# Side-chain replacements in a minibinder against a Duganella DUF1311 protein

The binder covers a largely helical surface of a DUF1311 domain-containing protein from Duganella, where nonpolar side chains lie among charged residues and adjoining loops. Everything said here about binding derives from modelled interfaces, so structures and outcomes alike are computed, not measured.

Target sequence: MLAGLCAMQLGLAVAAESPALTDADRSAVKLGIRRDFLTAVSGACGRKFPEHASTYDSAVQAWRKTNEVRLKQADVLMVSRTSSDDARVMGPLLEEEKRTLQDWQTNKLGISQQKAPSMADCDKLYASLATLP

Starting binder, 94 residues: GISLAEEVKEIFRAIFDILFGDDADEDDEDVLEEFLEEVEEAEDEDEFKDILEEFLDFIEEALDLDLDDVYYAMFNSDDPGASYFLLFFRRYFR

Folding the sequences together gives this model.
């Protein structure tokens, strides 16, 4: 990330080389970041609107099932990282996925990105997972 | 360069500013300063993680939020500290 991470992780050590990520690996990691976002938002939405919580959770679980092979790849790639690899490798991928999801919410779904989504926003988001880019 | 303690303080300030906004009162600010002092005294990453957990407990209680709410707010912010939090969170909490 930015300046990222400005050497801020403990031990920006240059000890051992990590393998370079392929384009497929980077795509899988961004999918894992997407899962983290979708899971957190379903929890936040479900806590605020409990009568709809099972709908949000079911949508996330169906999406995770559809993507399970690539998500398993993402988990392997993300678990093996040290904190310095996290800063250098994960930062740019996080920023890319944030922009993608912010654009999707705003431009595709018409959701205003406030810190607390409305029930209409939650409902639309979880009805629309098939439209993720 | 900037130390890990300073980076962690920036994370705490970002979380506080994003979630409290203009609603923070003097008592809230005093609590933040106490946490920042703990961060300055921390000696390793495990201590930083423990202090962050306590800080998130304070935030969650004060604002009636849970961790998913915090994650969502950080994900939607352009503040660099929010992104630092998300990277830290992924490593230690999810």
């Amino acid at each position: 990330m930015l300046a990222g991470l400005c050497a801020m992780q403990l031990g920006l050590a240059v000890a051992a080389e990590s393998p370079a990520l392929t384009d497929a690996d980077r795509s899988a990691v961004k999918l894992g970041i997407r899962r983290d976002f979708l899971t957190a938002v379903s929890g936040a939405c479900g806590r605020k609107f409990p009568e709809h919580a099972s709908t949000y959770d079911s949508a996330v679980q169906a999406w995770r099932k559809t993507n399970e092979v690539r998500l398993k790849q993402a988990d392997v790639l993300m678990v093996s990282r040290t904190s310095s690899d996290d800063a250098r490798v994960m930062g740019p991928l996080l920023e890319e996925e944030k922009r993608t999801l912010q654009d999707w919410q705003t431009n595709k779904l018409g959701i205003s990105q406030q810190k607390a989504p409305s029930m209409a926003d939650c409902d639309k988001l979880y009805a629309s997972l098939a439209t993720l880019p | 360069g900037i130390s890990l303690a300073e980076e962690v303080k920036e994370i705490f300030r970002a979380i506080f500013d994003i979630l409290f906004g203009d609603d923070a009162d003097e008592d809230d600010e005093d609590v933040l300063e106490e946490f920042l002092e703990e961060v300055e005294e921390a000696e390793d990453e495990d201590e930083f993680k423990d202090i962050l957990e306590e800080f998130l407990d304070f935030i969650e209680e004060a604002l009636d939020l849970d961790l998913d709410d915090v994650y969502y707010a950080m994900f939607n912010s352009d503040d660099p500290g929010a992104s630092y939090f998300l990277l830290f969170f992924r490593r230690y909490f999810r």

At the start, binder helix 4 lies along target residues Ile33 to Arg47 and reaches the loop around target Lys115. Binder helix 5 meets the stretch from target Met78 to Lys98. Each step modifies the best design so far and is compared with it. All replacements are in the binder.

## Helix 5 and the interface margins

Step 1, F89Y, is predicted to strengthen binding and is carried forward. Binder Phe89, in helix 5, has no consistent partner, whereas tyrosine grazes target Ala40. Binder Tyr72 and Phe75 lose their respective contacts with target Phe37 and Ile33. The added hydroxyl may suit a partly exposed site, but the contacts do not clearly explain the gain.

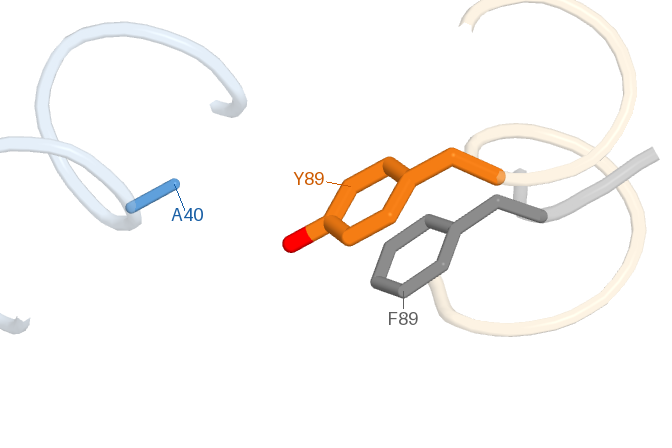
F89Y beside target Ala40, with the old side chain in gray, the new one in orange and target residues in blue. Each close-up shows one of several predicted models, with close polar atoms joined by dashes; the description keeps to bonds found in a majority of the models.

Step 2 introduces E45Q + A73G, which weakens predicted binding and is dropped. In binder helix 3, neither Glu45 nor its replacement engages the target consistently. In helix 4, glycine removes the methyl group that rests against target Lys115, although binder Tyr72 regains target Phe37. Lost packing and glycine's low helix propensity are plausible causes, but the replacements are not tested separately.

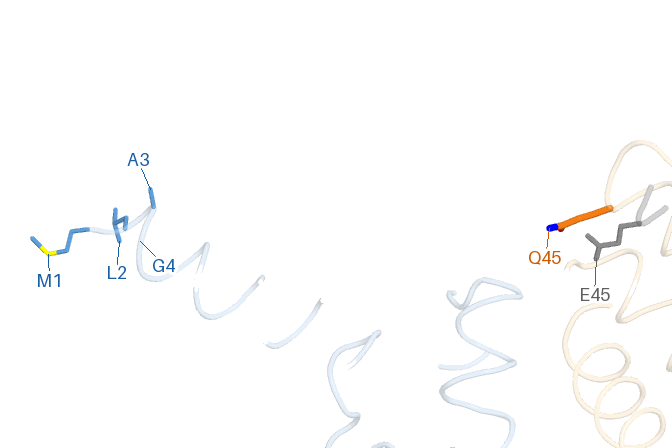
E45Q with target Met1, Leu2, Ala3 and Gly4.

With E7Q in step 3, predicted binding strengthens, and the best design so far becomes F89Y + E7Q. Binder Glu7, in helix 1, lacks a regular partner, while the neutral glutamine brushes target Ala87. The backbone hydrogen bond to target Lys115 passes from binder Leu19 to Ile18, and binder Arg90 now meets target Gly32 and hydrogen-bonds to its backbone. The benefit may therefore be indirect.

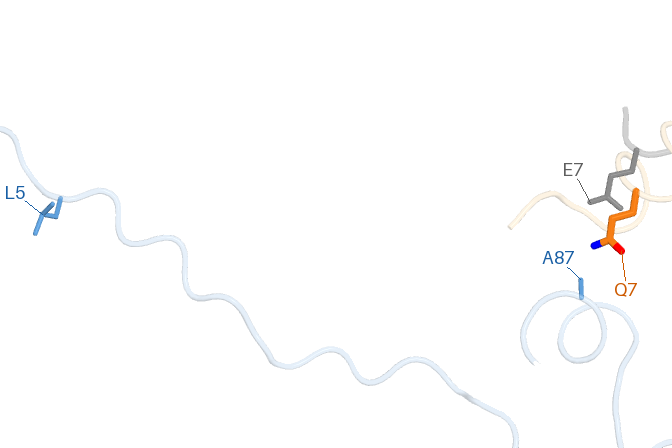
E7Q with target Leu5 and Ala87.

## The acidic patch and the face of helix 5

L4G + D64Q, step 4, is predicted to weaken binding and is not kept. Binder position 4, in helix 1, is unengaged before and after. In a binder loop, Asp64 holds target Arg47 through a salt bridge and a backbone hydrogen bond, and glutamine keeps neither. Losing this charge pair is a likely cost, although glycine could also loosen helix 1.

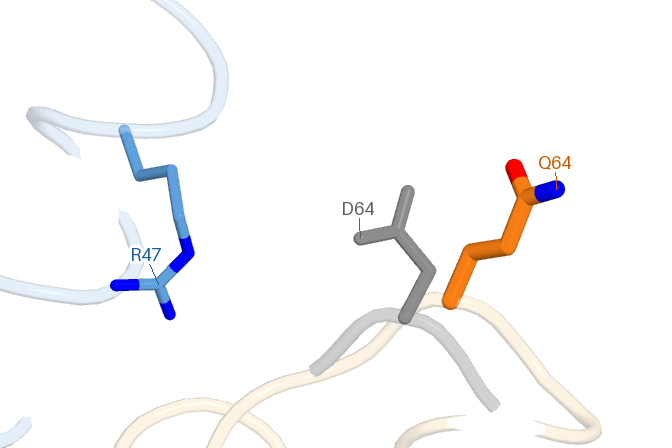
D64Q with target Arg47.

Step 5 tests S83N + L86E, which greatly weakens predicted binding and is discarded. Both positions lie in binder helix 5. Asparagine preserves the serine's hydrogen bond to target Glu95 and adds contact with target Leu94. Glutamate, like the leucine it replaces, touches Leu94, but it brings a negative charge near target Asp36. Repulsion and lost hydrophobicity could account for the result, though the asparagine may contribute.

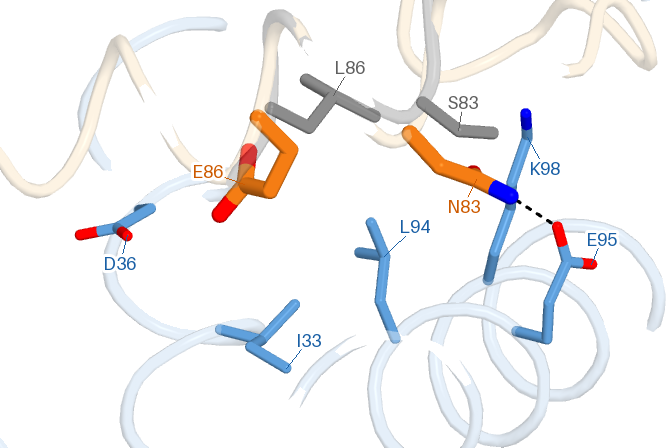
S83N + L86E with target Ile33, Asp36, Leu94, Glu95 and Lys98.

Predicted binding is essentially unchanged by R91K in step 6, so arginine stays. Binder Arg91, in helix 5, forms a salt bridge with target Asp86, whereas lysine only skims target Thr82. The hydrogen bonds from binder Ile18 to target Lys115 and from binder Arg90 to target Gly32 also disappear, suggesting that none of these links is essential.

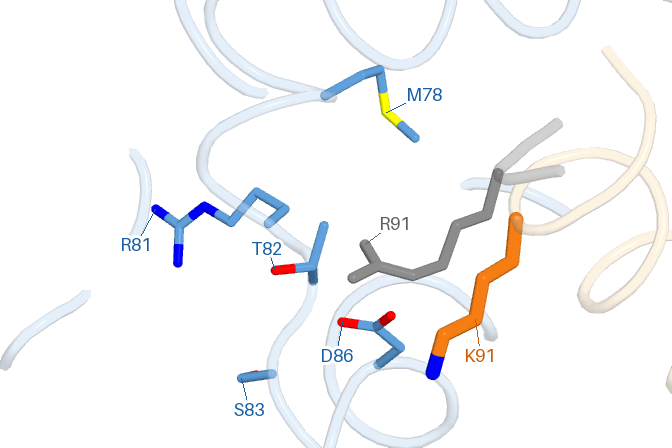
R91K with target Met78, Arg81, Thr82, Ser83 and Asp86.

In step 7, D68I + Y92H is predicted to weaken binding sharply and is set aside. Binder Asp68, in helix 4, fits against target Ala40, Gly43 and Ala44; isoleucine retains only the alanines, and binder Asp64 loses its hold on target Arg47. Binder position 92, in helix 5, has no lasting contact in either form. A branched nonpolar residue may fit this patch poorly, or histidine may disturb the binder's own packing.

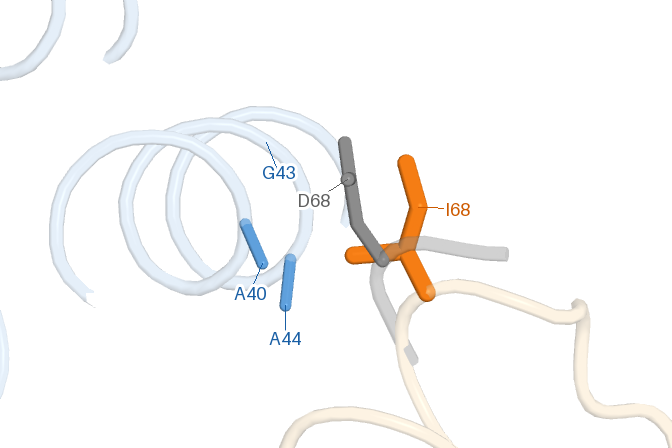
D68I with target Ala40, Gly43 and Ala44.

Step 8, L65K + L86E, gives much weaker predicted binding and is dropped. Binder loop position 65 stays in marginal contact with target Arg47, now with a positive charge of its own. Binder position 86 leaves target Leu94 for Ile33 and Met90, with its carboxylate again near target Asp36. The binder moves on the surface, and its Tyr72 loses target Lys115 and Ala116. Together with step 5, this casts suspicion on L86E without isolating it.

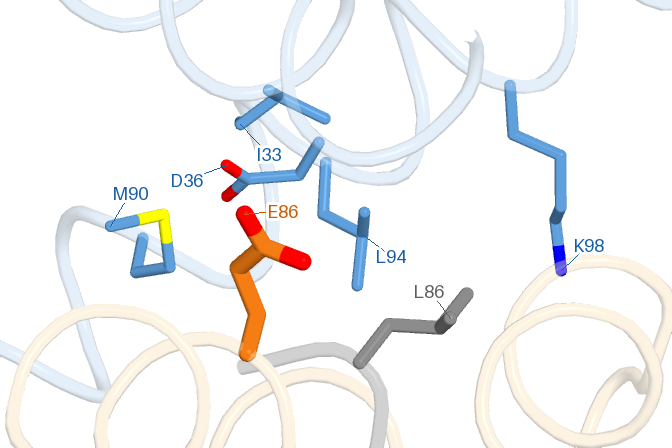
L86E with target Ile33, Asp36, Met90, Leu94 and Lys98.

D69E + R90A leaves predicted binding about level in step 9 and is not adopted. In binder helix 4, glutamate keeps the aspartate's salt bridge to target Arg47 and adds packing against that residue and target Ala44. In helix 5, binder Arg90 contacts target Gly32 and Ile33 and pairs with target Asp36, while alanine only brushes target Asp36 and Met78. The new packing, or relief of repulsion between the arginine and target Arg35, may offset these losses.

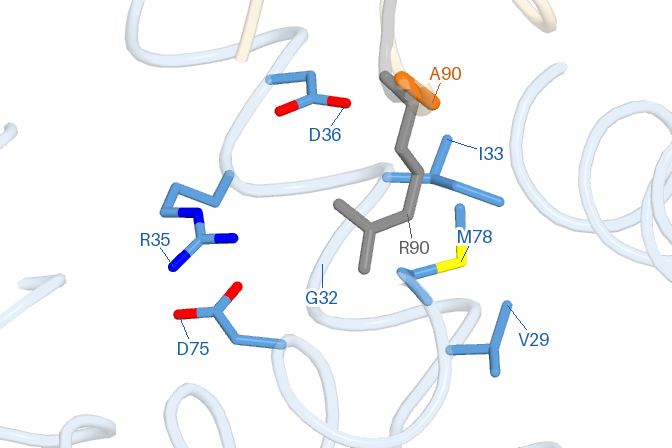
R90A with target Val29, Gly32, Ile33, Arg35, Asp36, Asp75 and Met78.

## Helices 1 and 4

Step 10, L4M, makes no appreciable difference to predicted binding, and leucine is retained. Neither side chain engages the target consistently from this helix 1 site, so exchanging one nonpolar residue for another plausibly matters little. Binder Ile18 again loses its hydrogen bond to target Lys115 without evident cost.

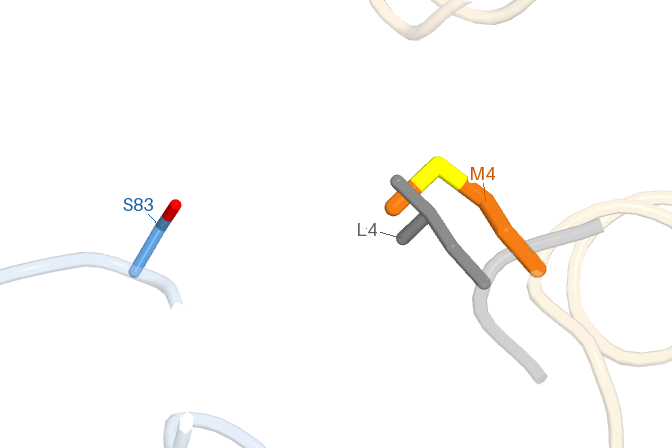
L4M with target Ser83.

D68E, in step 11, is predicted to be neutral for binding and is not carried forward. Glutamate covers target Ala40, Gly43 and Ala44 just as aspartate does, although binder Tyr89 loses contact with target Asp36. This helix 4 site appears to accept extra length when the acidic group is preserved.

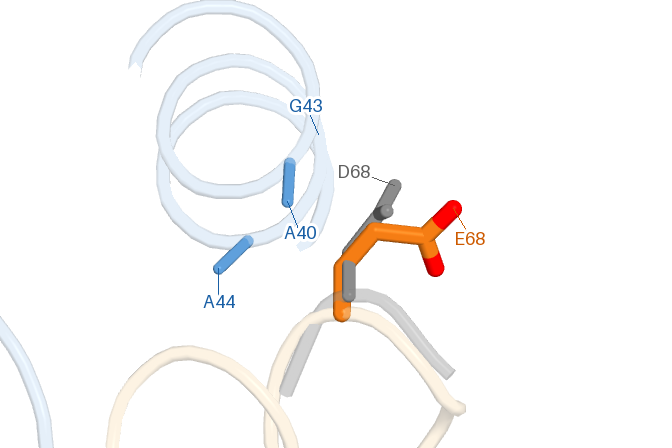
D68E with target Ala40, Gly43 and Ala44.

After I18L + S77T in step 12, predicted binding is much the same, and the best design so far stands. In binder helix 1, leucine still lies against target Lys115 but lacks the isoleucine's backbone hydrogen bond. At binder loop position 77, threonine preserves the backbone hydrogen bond to target Lys98. Both replacements are chemically conservative, which may explain the tolerance.

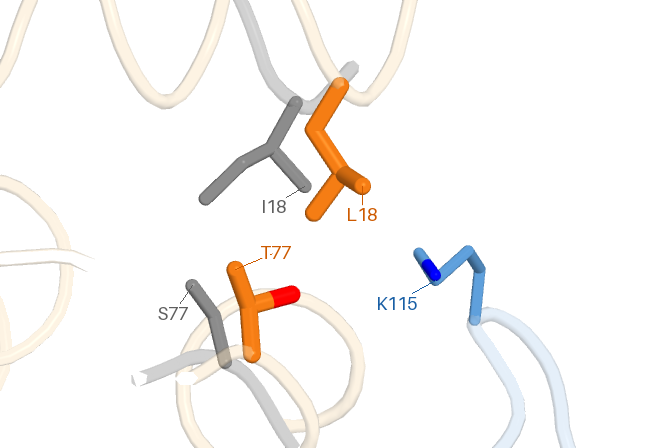
I18L + S77T with target Lys115.

Step 13 makes A73D, which is predicted to weaken binding and is rejected. Binder Ala73 lightly touches target Lys115, and aspartate loses that contact without forming a salt bridge. Binder Tyr72 and Asn76 also part from target Ala116 and Gln113, respectively. Consistent with step 2, a small, helix-favoring residue may help seat helix 4 against this target loop.

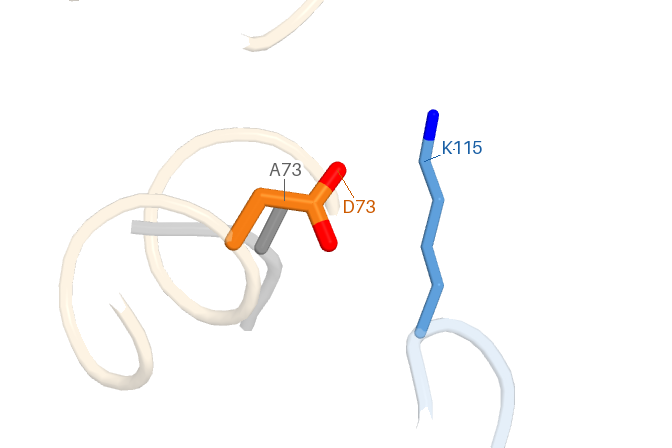
A73D with target Lys115.

Y71F in step 14 brings a large predicted weakening, so tyrosine stays. Both rings, projecting from binder helix 4, contact target Asp36, Phe37 and Ala40, but only tyrosine hydrogen-bonds to the backbone of Phe37. Binder Asn76 also loses its bond to the backbone of target Gln114. Because only a hydroxyl is removed, that group probably helps position the helix.

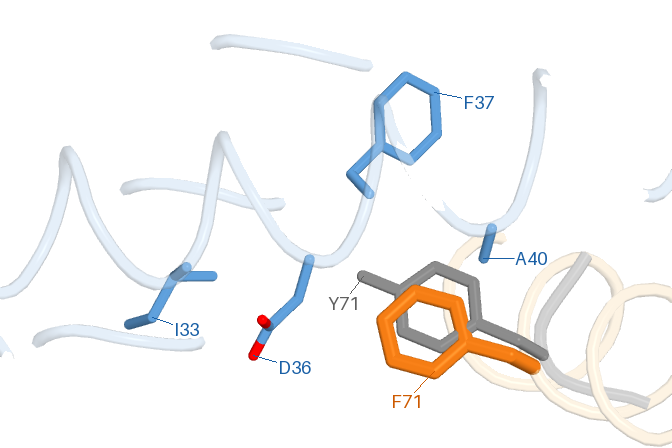
Y71F with target Ile33, Asp36, Phe37 and Ala40.

## Helix 3 and the end of helix 5

In step 15, E45R weakens predicted binding and is not kept. In the best design so far, binder Glu45 hydrogen-bonds from helix 3 to target Ser83, a contact not seen at step 2. Arginine merely grazes target Thr82. The lost bond or the charge reversal may outweigh a new salt bridge between binder Arg90 and target Asp75.

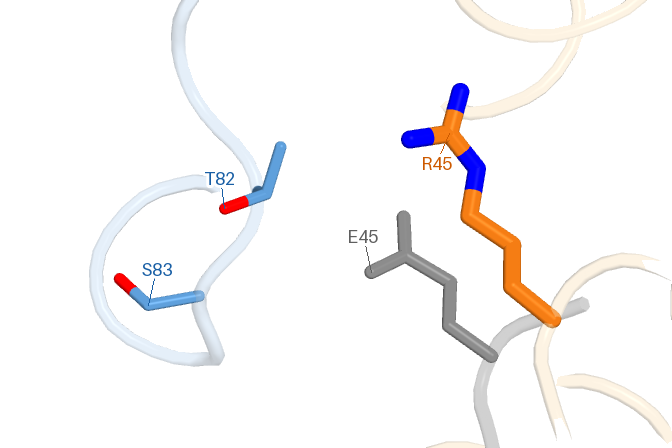
E45R with target Thr82 and Ser83.

Step 16, R91P, is predicted to weaken binding severely and is discarded. The salt bridge to target Asp86 vanishes and the binder settles differently, separating its Tyr71 from target Phe37 and its Tyr72 from target Ala116. Since lysine gives up the same salt bridge without penalty, distortion of helix 5 by proline is the likelier cause.

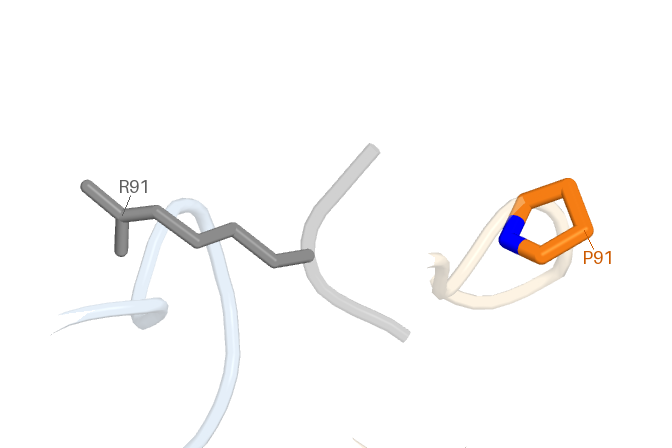
R91P with the old binder superimposed on the new pose and no target residue near enough to draw.

Step 17 combines I51A + E60Y, which strengthens predicted binding and is kept. Both sites lie in binder helix 3, and neither original residue engages the target consistently. Alanine remains unengaged, while tyrosine just reaches target Arg47. Binder Phe75 exchanges its backbone hydrogen bond to target Gln102 for packing, and binder Leu87 loses target Gly91 and Leu94. These contacts do not explain the gain, and neither replacement can be credited alone.

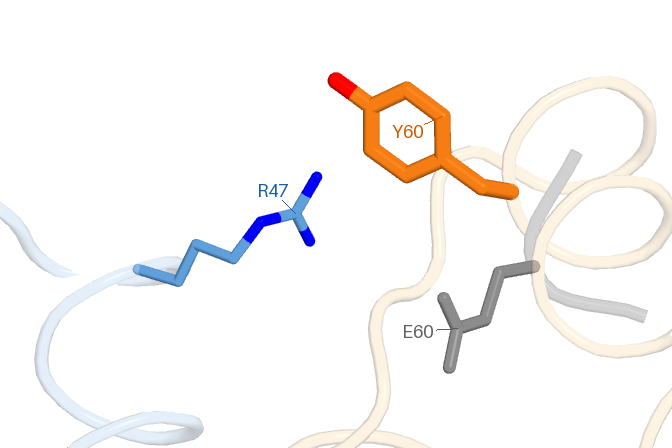
E60Y with target Arg47.

## The whole interface

The best design overall carries E7Q + I51A + E60Y + F89Y. It is predicted to bind far more strongly than the starting binder, and its interface is modelled with confidence.

Final binder: GISLAEQVKEIFRAIFDILFGDDADEDDEDVLEEFLEEVEEAEDEDEFKDALEEFLDFIYEALDLDLDDVYYAMFNSDDPGASYFLLFYRRYFR

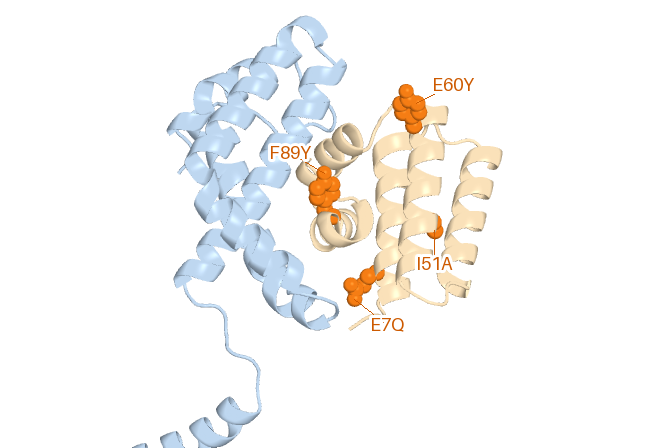
The final complex, with the target in pale blue, the binder in pale orange and side chains that differ from the start as orange spheres.

The predictions favor an aromatic face on binder helix 4. Binder Tyr71 lies against target Phe37 and Ala40, binder Tyr72 against target Val41 and the Lys115 loop, and binder Phe75 against target Phe37, Lys98, Leu101 and Gln102. Of these, only Tyr71 is varied, and its hydroxyl is strongly favored, although its hydrogen bond is not evident in the final model. Alanine suits binder position 73. Acidic binder residues at 64, 66 and 69 pair with target Arg47, and either aspartate or glutamate serves at 68. On helix 5, nonpolar binder Leu86 meets target Leu94 and Lys98, while position 91 accepts arginine or lysine.

The predictions disfavor phenylalanine at binder position 71, aspartate at 73, arginine at 45 and proline at 91. Paired replacements argue, less directly, against glutamate at 86, isoleucine at 68, glycine at 73 and loss of charge at 64. The predicted gains all come from positions with little direct target contact, which favors preserving the aromatic face and acidic patch while varying the residues around them.